# Nanobody mutations at the surface of PilT

The target was the twitching motility protein PilT from Eubacteriales, possibly a single domain of it: MVGIICGQKGKGKTKFLLEQANEAAEKSNGSVVYLDKSSKHMFELNNKIRLINMKEYPIDSYDGVVGFISGLLSGNHDIDNVFFDNFLKVAGVEDDTSKISDFISVLDKVGGSDVKFTVCICLDKSELPDDVLDKITVAC

The starting binder was a 115-residue nanobody: QLQLVESGGGLVQAGGSMRLSCAASRNIIYLIMGWHRQAPGKQRELVAKIHGEEAGMADSVKGRFTISRDNTKNTVYLQMNSLKVEDTAVYYCAAEDSLVGKDYWGQGTQVTVSS

Structure prediction before any mutation:
Amino acid sequence: MVGIICGQKGKGKTKFLLEQANEAAEKSNGSVVYLDKSSKHMFELNNKIRLINMKEYPIDSYDGVVGFISGLLSGNHDIDNVFFDNFLKVAGVEDDTSKISDFISVLDKVGGSDVKFTVCICLDKSELPDDVLDKITVAC
Amino acid sequence: QLQLVESGGGLVQAGGSMRLSCAASRNIIYLIMGWHRQAPGKQRELVAKIHGEEAGMADSVKGRFTISRDNTKNTVYLQMNSLKVEDTAVYYCAAEDSLVGKDYWGQGTQVTVSS
């Protein structure tokens, strides 16, 4: 299942994402993963959370991100929550909002009922495709 | 397997400085490296982490401690300045492979700060 935190740059999305990630780490019996393009939030995250800095990997395409997520979940079956910070940059889709719907659909398929995804999208609610609006949990 | 070996610990006067080193048995490029400490009767606590170009310190040591690494030597450092008696602890080097969800720990090195 996929939940969306949306809002334009500087509207506090990362604060909500960090709070939800830390809450999930307290309640989860499995592994919680936090994906970002930097490691600057290392000390704001519970020590149990697995921070992955995508900048350290040679991933420069949407298809590369999809492959990376699929490999991550196949290699670690204990993962029950994945948090995406900076979704547009991490997925490489900043210039093509039509790929947002596609990527959300991919996450639902790959995670199934076992993995919850929470994605932070740097767009106002009005800029999102209609078919993902019912997945918005926080609009900043 | 990854082996981590700490060195540089010992006895130091309050206000003094000390540098810890952690040698890894293989490359550390994709790993989150860090230092933890455990004082007598306390739980182990995070002191510092470094990943890529980003580093961070626990609030209790911010401004006094600095973490750094040399990937060509597979080594992580903890520079400790303005040491206080409450910094007395066993300091552990740690590595986290977040992709596979596996953690590695060194055996620890004692740091004792005397007044």
């Amino acid at each position: 299942m996929v939940g969306i935190i949306c809002g334009q740059k500087g509207k506090g999305k990362t604060k909500f994402l960090l709070e939800q990630a830390n809450e999930a780490a307290e309640k989860s019996n499995g592994s919680v993963v936090y994906l970002d393009k930097s490691s600057k939030h290392m000390f704001e995250l519970n020590n149990k959370i697995r921070l992955i800095n995508m900048k350290e990997y040679p991933i420069d395409s949407y298809d590369g991100v999809v492959g990376f997520i699929s490999g991550l979940l196949s290699g670690n079956h204990d993962i029950d929550n994945v948090f995406f910070d900076n979704f547009l940059k991490v997925a490489g889709v900043e210039d093509d909002t039509s790929k947002i719907s596609d990527f959300i659909s991919v996450l639902d398929k790959v995670g199934g009922s076992d993995v919850k995804f929470t994605v932070c999208i740097c767009l106002d609610k009005s800029e999102l495709p209609d078919d993902v609006l019912d997945k918005i949990t926080v609009a900043c | 397997q990854l082996q981590l070996v700490e060195s540089g610990g010992g006895l130091v006067q309050a206000g003094g400085s000390m540098r810890l080193s952690c040698a890894a048995s293989r490359n550390i490029i994709y790993l989150i490296m860090g230092w933890h400490r455990q004082a007598p009767g306390k739980q182990r606590e995070l002191v510092a982490k470094i990943h890529g170009e980003e580093a961070g310190m626990a609030d209790s040591v911010k401004g006094r401690f600095t973490i750094s690494r040399d990937n060509t030597k597979n080594t992580v450092y903890l520079q400790m300045n303005s040491l206080k008696v409450e910094d007395t602890a066993v300091y552990y080097c740690a590595a986290e492979d977040s992709l596979v969800g596996k953690d590695y720990w060194g055996q620890g090195t004692q740091v004792t700060v005397s007044s």

The site spanned target strand residues R50 to N53, helix residues M42, F43, E56, Y57, F68 and L72, and nearby loops. Initially, the binder's CDR3 surrounded target R50, CDR2 lay against target S39, K40, M42 and F43, and CDR1 met target E56 and Y57.

All structures and binding outcomes here were predicted by computation, not measured. Mutations always refer to the binder, and each mutant was built from and compared with the best design so far.

## G56→V + E96→D

G56 in CDR2 grazed target M42 and F43, while E96 in CDR3 formed a salt bridge with target R50. Predicted affinity fell sharply, and no reliable pose emerged. Valine adds bulk and aspartate shortens the acid's reach, so either could have contributed.

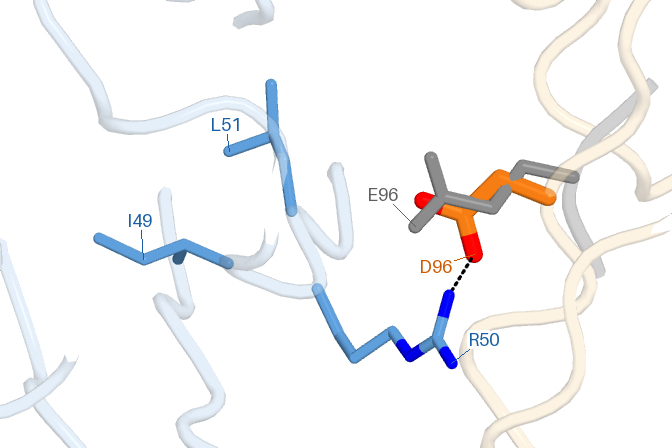
E96→D near target I49, R50 and L51, with the old side chain gray, the new one orange and target residues blue. The close-ups each come from a single predicted structure, whose polar contacts are dashed; the text follows the consensus of the predictions, so the two can differ.

## Y30→V + E96→Q

Y30 in CDR1 rested against target E56 and Y57, and E96 paired with target R50. The mutant was a better predicted binder and became the best design so far. V30 kept both neighbors, whereas Q96 gave up the salt bridge and binder L99 left target Y57. That bridge was apparently dispensable, although neither mutation could be credited alone.

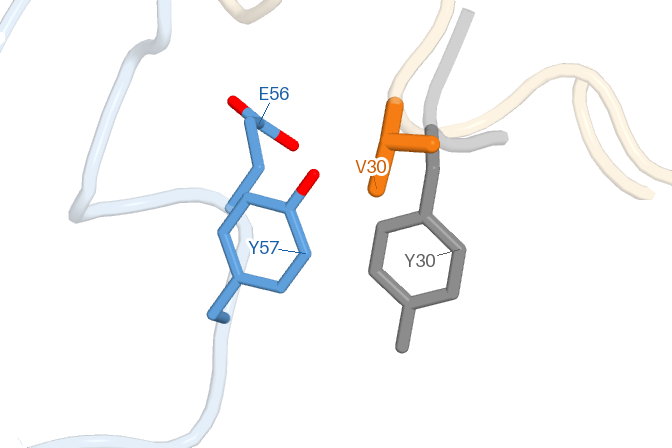
Y30→V beside target E56 and Y57.

## G52→Y + L99→Q

G52 in CDR2 lightly touched target E56. L99 in CDR3 lay against target F68, and its backbone hydrogen-bonded to target N76. The pair was predicted to be strongly deleterious, and the binder could not be placed with confidence. A polar amide may suit the hydrophobic patch poorly, or tyrosine may have crowded CDR2.

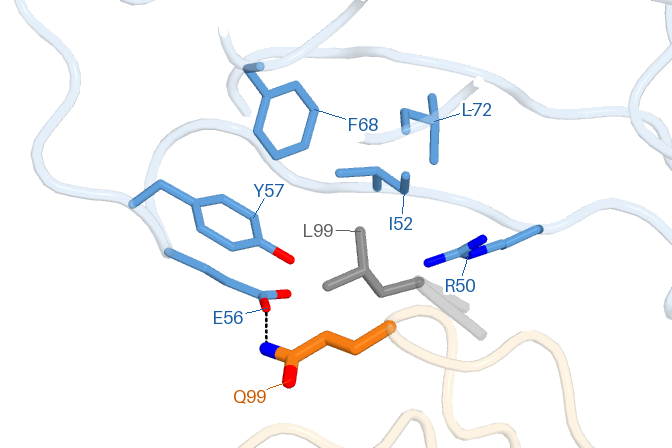
L99→Q among target I52, Y57, F68 and L72.

## A55→D + V100→T

A55 in CDR2 and V100 in CDR3 only brushed target M42 and N76, respectively. Predicted affinity was essentially unchanged, and the mutations were not kept. Both new side chains stayed peripheral, which probably explained the tolerance, although binder L99 gained contact with target I52 and Y57.

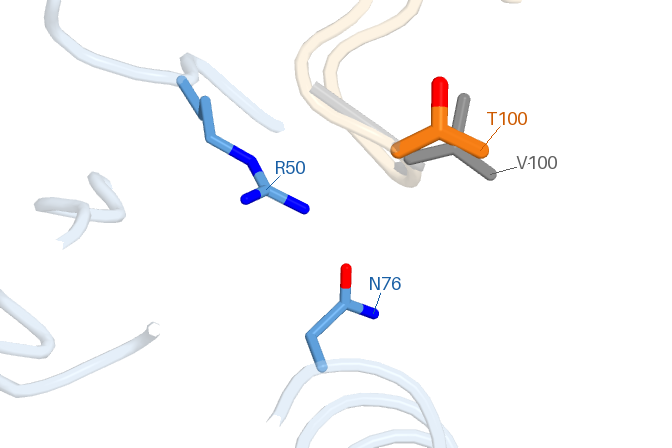
V100→T near target R50 and N76.

## G56→V

G56 sat at the edge of target M42 and F43. This mutant scored below the best design so far. V56 pressed against both residues, but binder K49 lost its contact with target F43, suggesting that the added bulk displaced a more useful interaction.

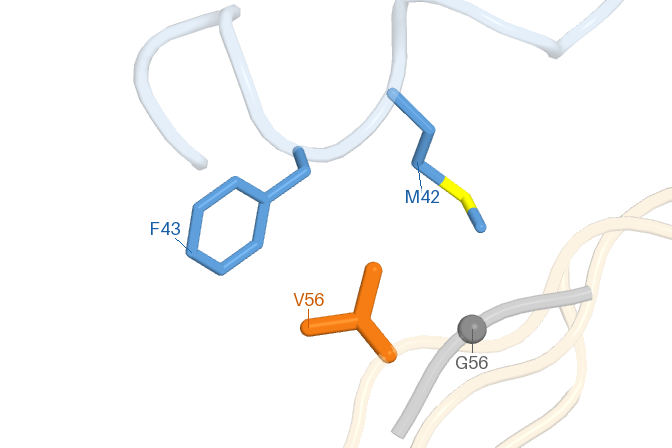
G56→V beside target M42 and F43.

## V30→Y + S98→N

V30 contacted target E56 and Y57. S98 in CDR3 lay against target R50 and hydrogen-bonded to the backbone of target L51. Predicted affinity increased, and both mutations were carried forward.

Y30 touched target E56, while N98 kept serine's contacts and added a hydrogen bond to target R50. Binder Q96 gained a hydrogen bond to the target N47 backbone, and binder L99 regained target Y57. Asparagine's amide can both donate and accept hydrogen bonds, which plausibly suited this strand, but the pair did not separate the two effects.

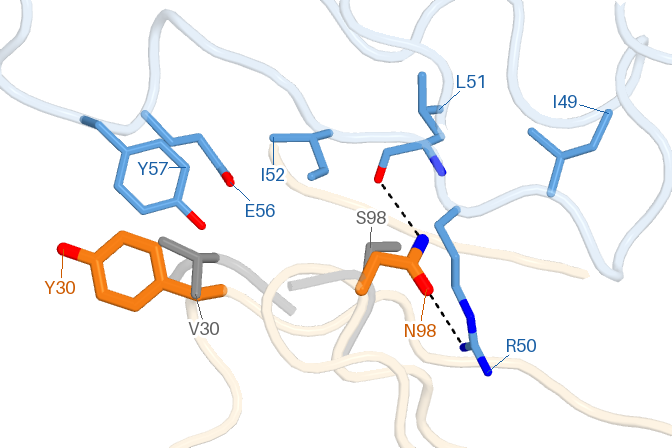
S98→N and V30→Y with target R50, L51, E56 and Y57.

## N98→P

N98 hydrogen-bonded to target R50 and the backbone of target L51. The mutant was a far poorer predicted binder. P98 nestled against target R50, L51 and I52 without either bond, and binder D103 lost its salt bridge to target R50. Proline has no hydrogen-bond donor and restricts the backbone, both likely drawbacks here.

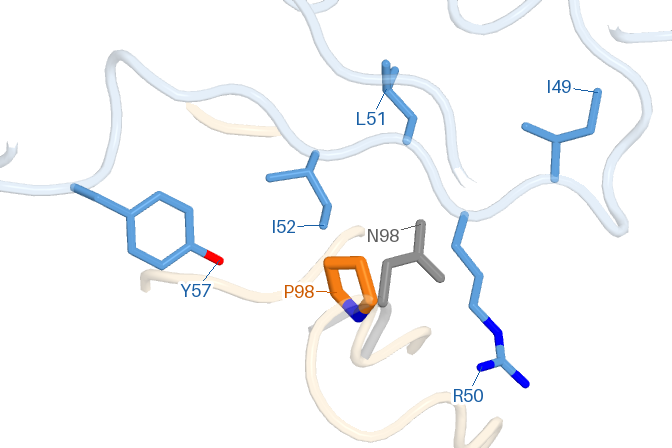
N98→P near target R50, L51 and I52.

## N98→S

This mutation restored serine where N98 linked target R50 and L51, leaving binder Y30 in place. Predicted affinity decreased, isolating an advantage for asparagine. S98 still bonded to the target L51 backbone, but used its own backbone to bond to target R50. Binder G101 and D103 lost their links to that arginine, and new backbone bonds from binder L99 to target R50 and N76 apparently did not compensate.

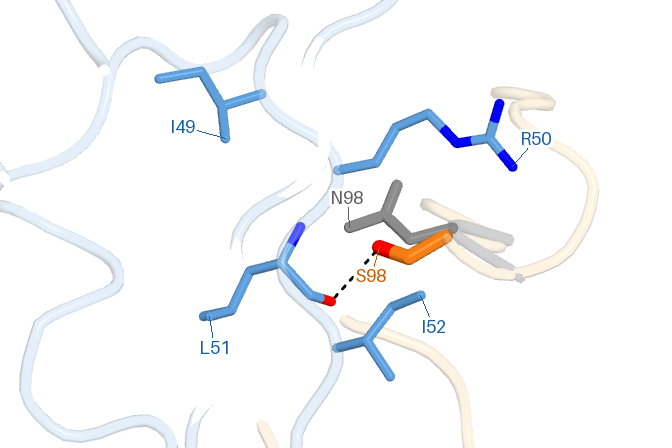
N98→S alongside target I49 through I52.

## I50→M

Binder I50 in CDR2 made only glancing contact with target M42. The mutation was predicted to be neutral and was not retained. M50 remained just as marginal, so exchanging these hydrophobic side chains probably changed little at the interface.

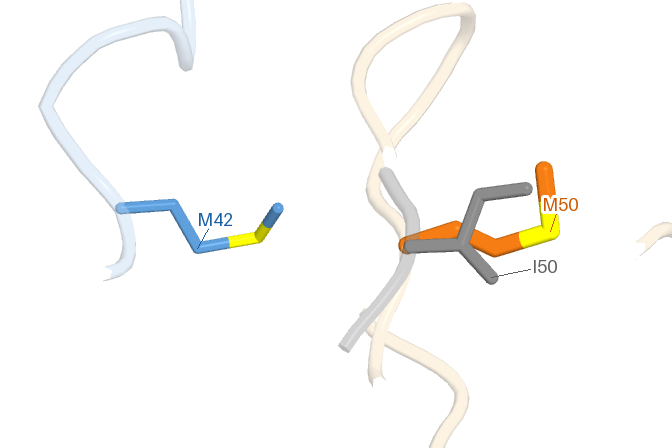
I50→M beside target M42.

## N98→D + K102→D

N98 engaged target R50 and L51, while K102 in CDR3 skimmed target R50. The mutant scored far below the best design so far. With no dependable pose, contacts could not explain the result, but adding acids near an arginine was evidently no guarantee of improvement.

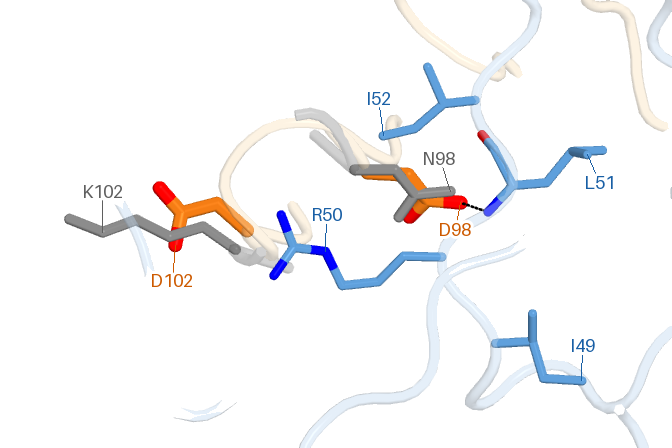
N98→D and K102→D near target R50 and L51.

## Y30→F

Y30 leaned on target E56. Predicted affinity held steady, and tyrosine stayed. F30 made the same contact, suggesting that the hydroxyl contributed little.

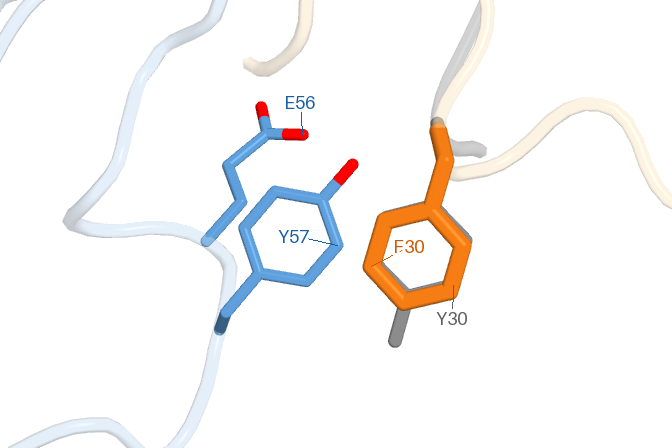
Y30→F beside target E56 and Y57.

## K49→M

Binder K49 in CDR2 lay across target M42 and F43 and hydrogen-bonded to target N47. Predicted affinity fell. M49 retained only target M42, and binder Q96 also lost its bond to target N47, though binder H51 and E54 gained contacts elsewhere. Lysine probably suited this spot because it combines a hydrocarbon stem for packing with a hydrogen-bonding tip, which methionine lacks.

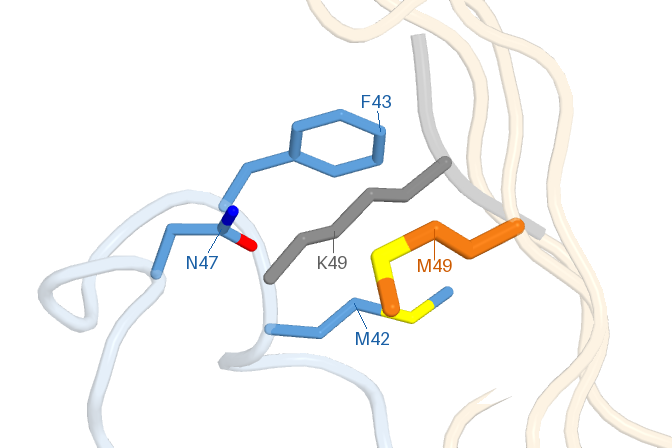
K49→M with target M42, F43 and N47.

## G52→N + G101→Y

G52 grazed target E56, and the backbone of G101 in CDR3 hydrogen-bonded to target R50. Predicted affinity decreased greatly. N52 gained a hydrogen bond to target E56, while Y101 traded the backbone bond for packing against target R50, N76 and I79. Either loop may have needed glycine's flexibility more than the extra contacts.

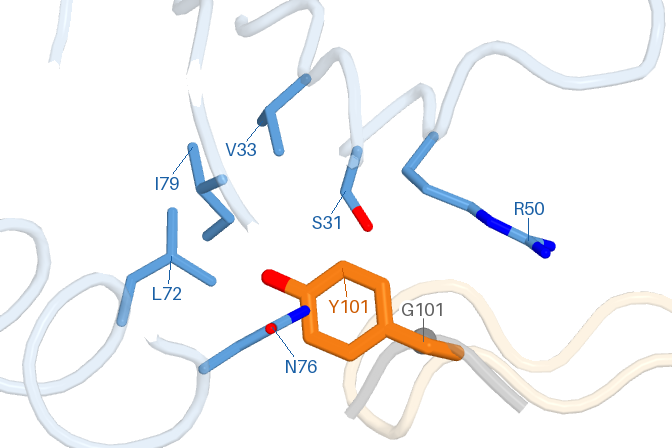
G101→Y among target R50, N76 and I79.

## N98→D + K102→V

N98 bonded to target R50 and L51, whereas K102 scarcely reached target R50. This combination was predicted to be highly deleterious. D98 kept the bond to target L51 but bonded to target R50 only through its backbone, and V102 made no lasting contact. Binder Q96, G101 and D103 all lost their polar links to the target. Losing the amide or making CDR3 more negative may have rearranged the loop, but neither mutation was tested alone.

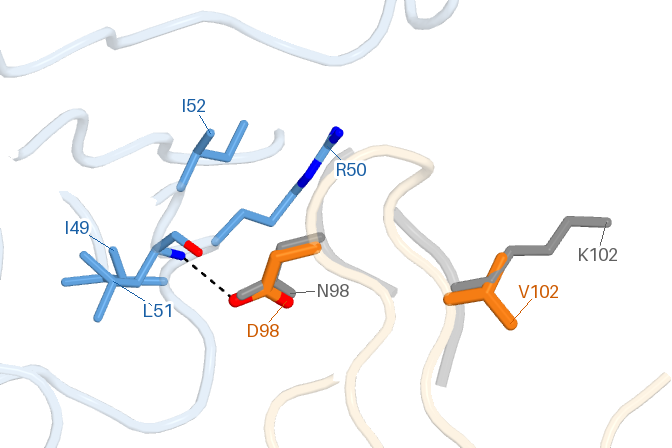
N98→D and K102→V alongside target I49 through I52.

## Y30→H

The ring of Y30 rested on target E56. Predicted affinity rose, making this mutant the best design so far. H30 only lightly touched target E56 and Y57, so the contacts did not explain the gain.

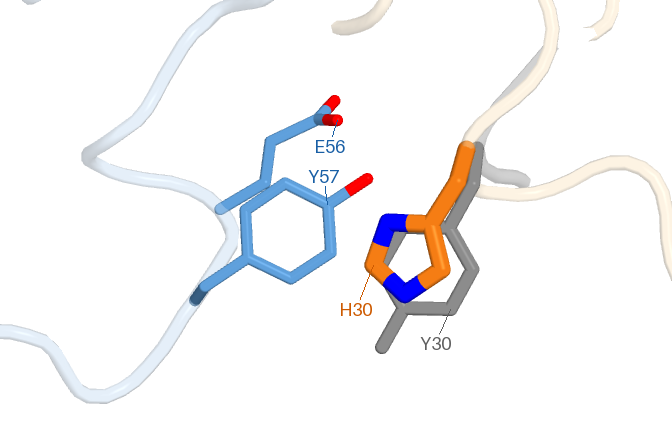
Y30→H near target E56 and Y57.

## N98→P with H30 present

N98 still hydrogen-bonded to target R50 and L51. The mutant scored far below the best design so far. P98 again replaced those bonds with packing against target R50, L51 and I52, and both binder G101 and D103 lost their links to target R50. The repetition suggested that proline disturbed the surrounding loop.

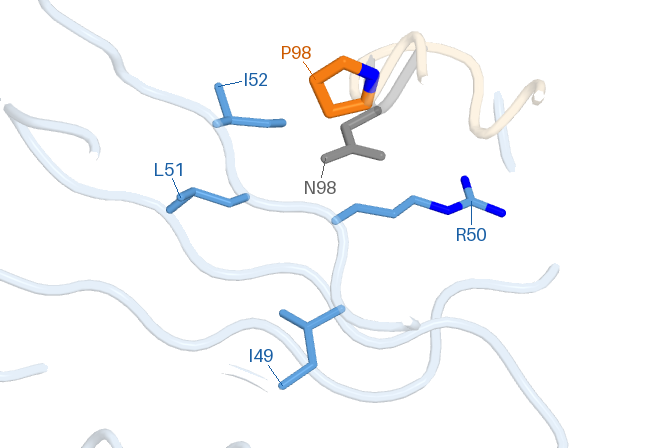
N98→P beside target R50, L51 and I52.

## G56→W

G56 made faint contact with target F43. Predicted affinity fell steeply. W56 settled against that ring, but binder N98, G101 and D103 lost their polar bonds to target R50. As with valine, bulk here seemed to cost contacts elsewhere, perhaps by shifting the whole binder.

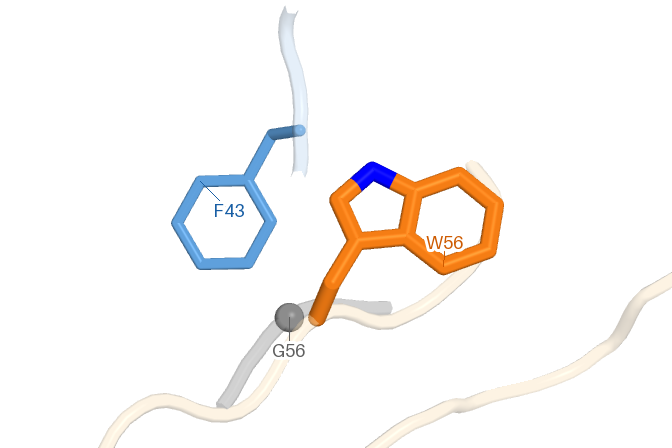
G56→W beside target F43.

## The final design: Y30→H + E96→Q + S98→N

The best design overall had this sequence: QLQLVESGGGLVQAGGSMRLSCAASRNIIHLIMGWHRQAPGKQRELVAKIHGEEAGMADSVKGRFTISRDNTKNTVYLQMNSLKVEDTAVYYCAAQDNLVGKDYWGQGTQVTVSS

It was a far better predicted binder than the starting nanobody, with moderate confidence in its modelled interface.

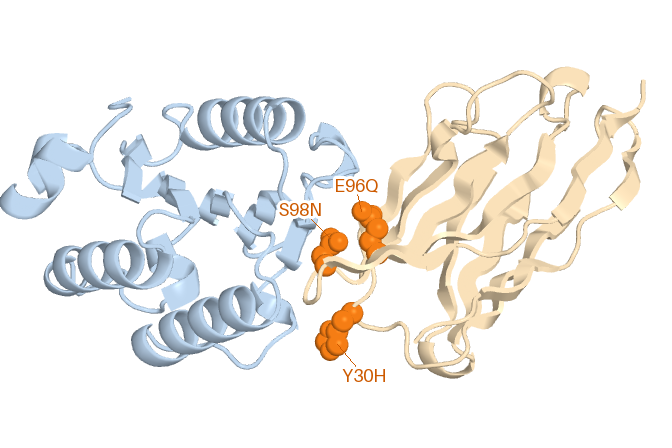
The final complex, with the target pale blue, the binder pale orange and side chains that differ from the start as orange spheres.

## What this target wants from a binder

The predictions favored a polar CDR3 network around target R50 and L51: an asparagine amide at binder position 98, a glycine backbone at 101 and an acid at 103. Beside it, binder L99 supplied a hydrophobic side chain for target Y57 and F68, and neutral Q96 bonded to the target N47 backbone. Of these positions, only 98 was tested alone.

In CDR2, the predictions preferred lysine to methionine at 49, where it spanned target M42, F43 and N47, and glycine to larger residues at 56. Binder L46, H51 and E54 also carried contacts but were never varied. At CDR1 position 30, histidine was favored over tyrosine for unclear reasons.

The predictions argued against proline or serine at 98, bulk at 56 and, on the evidence of paired mutations, extra negative charge across 98 and 102. Added packing did not pay when it came at the expense of the bonds to target R50.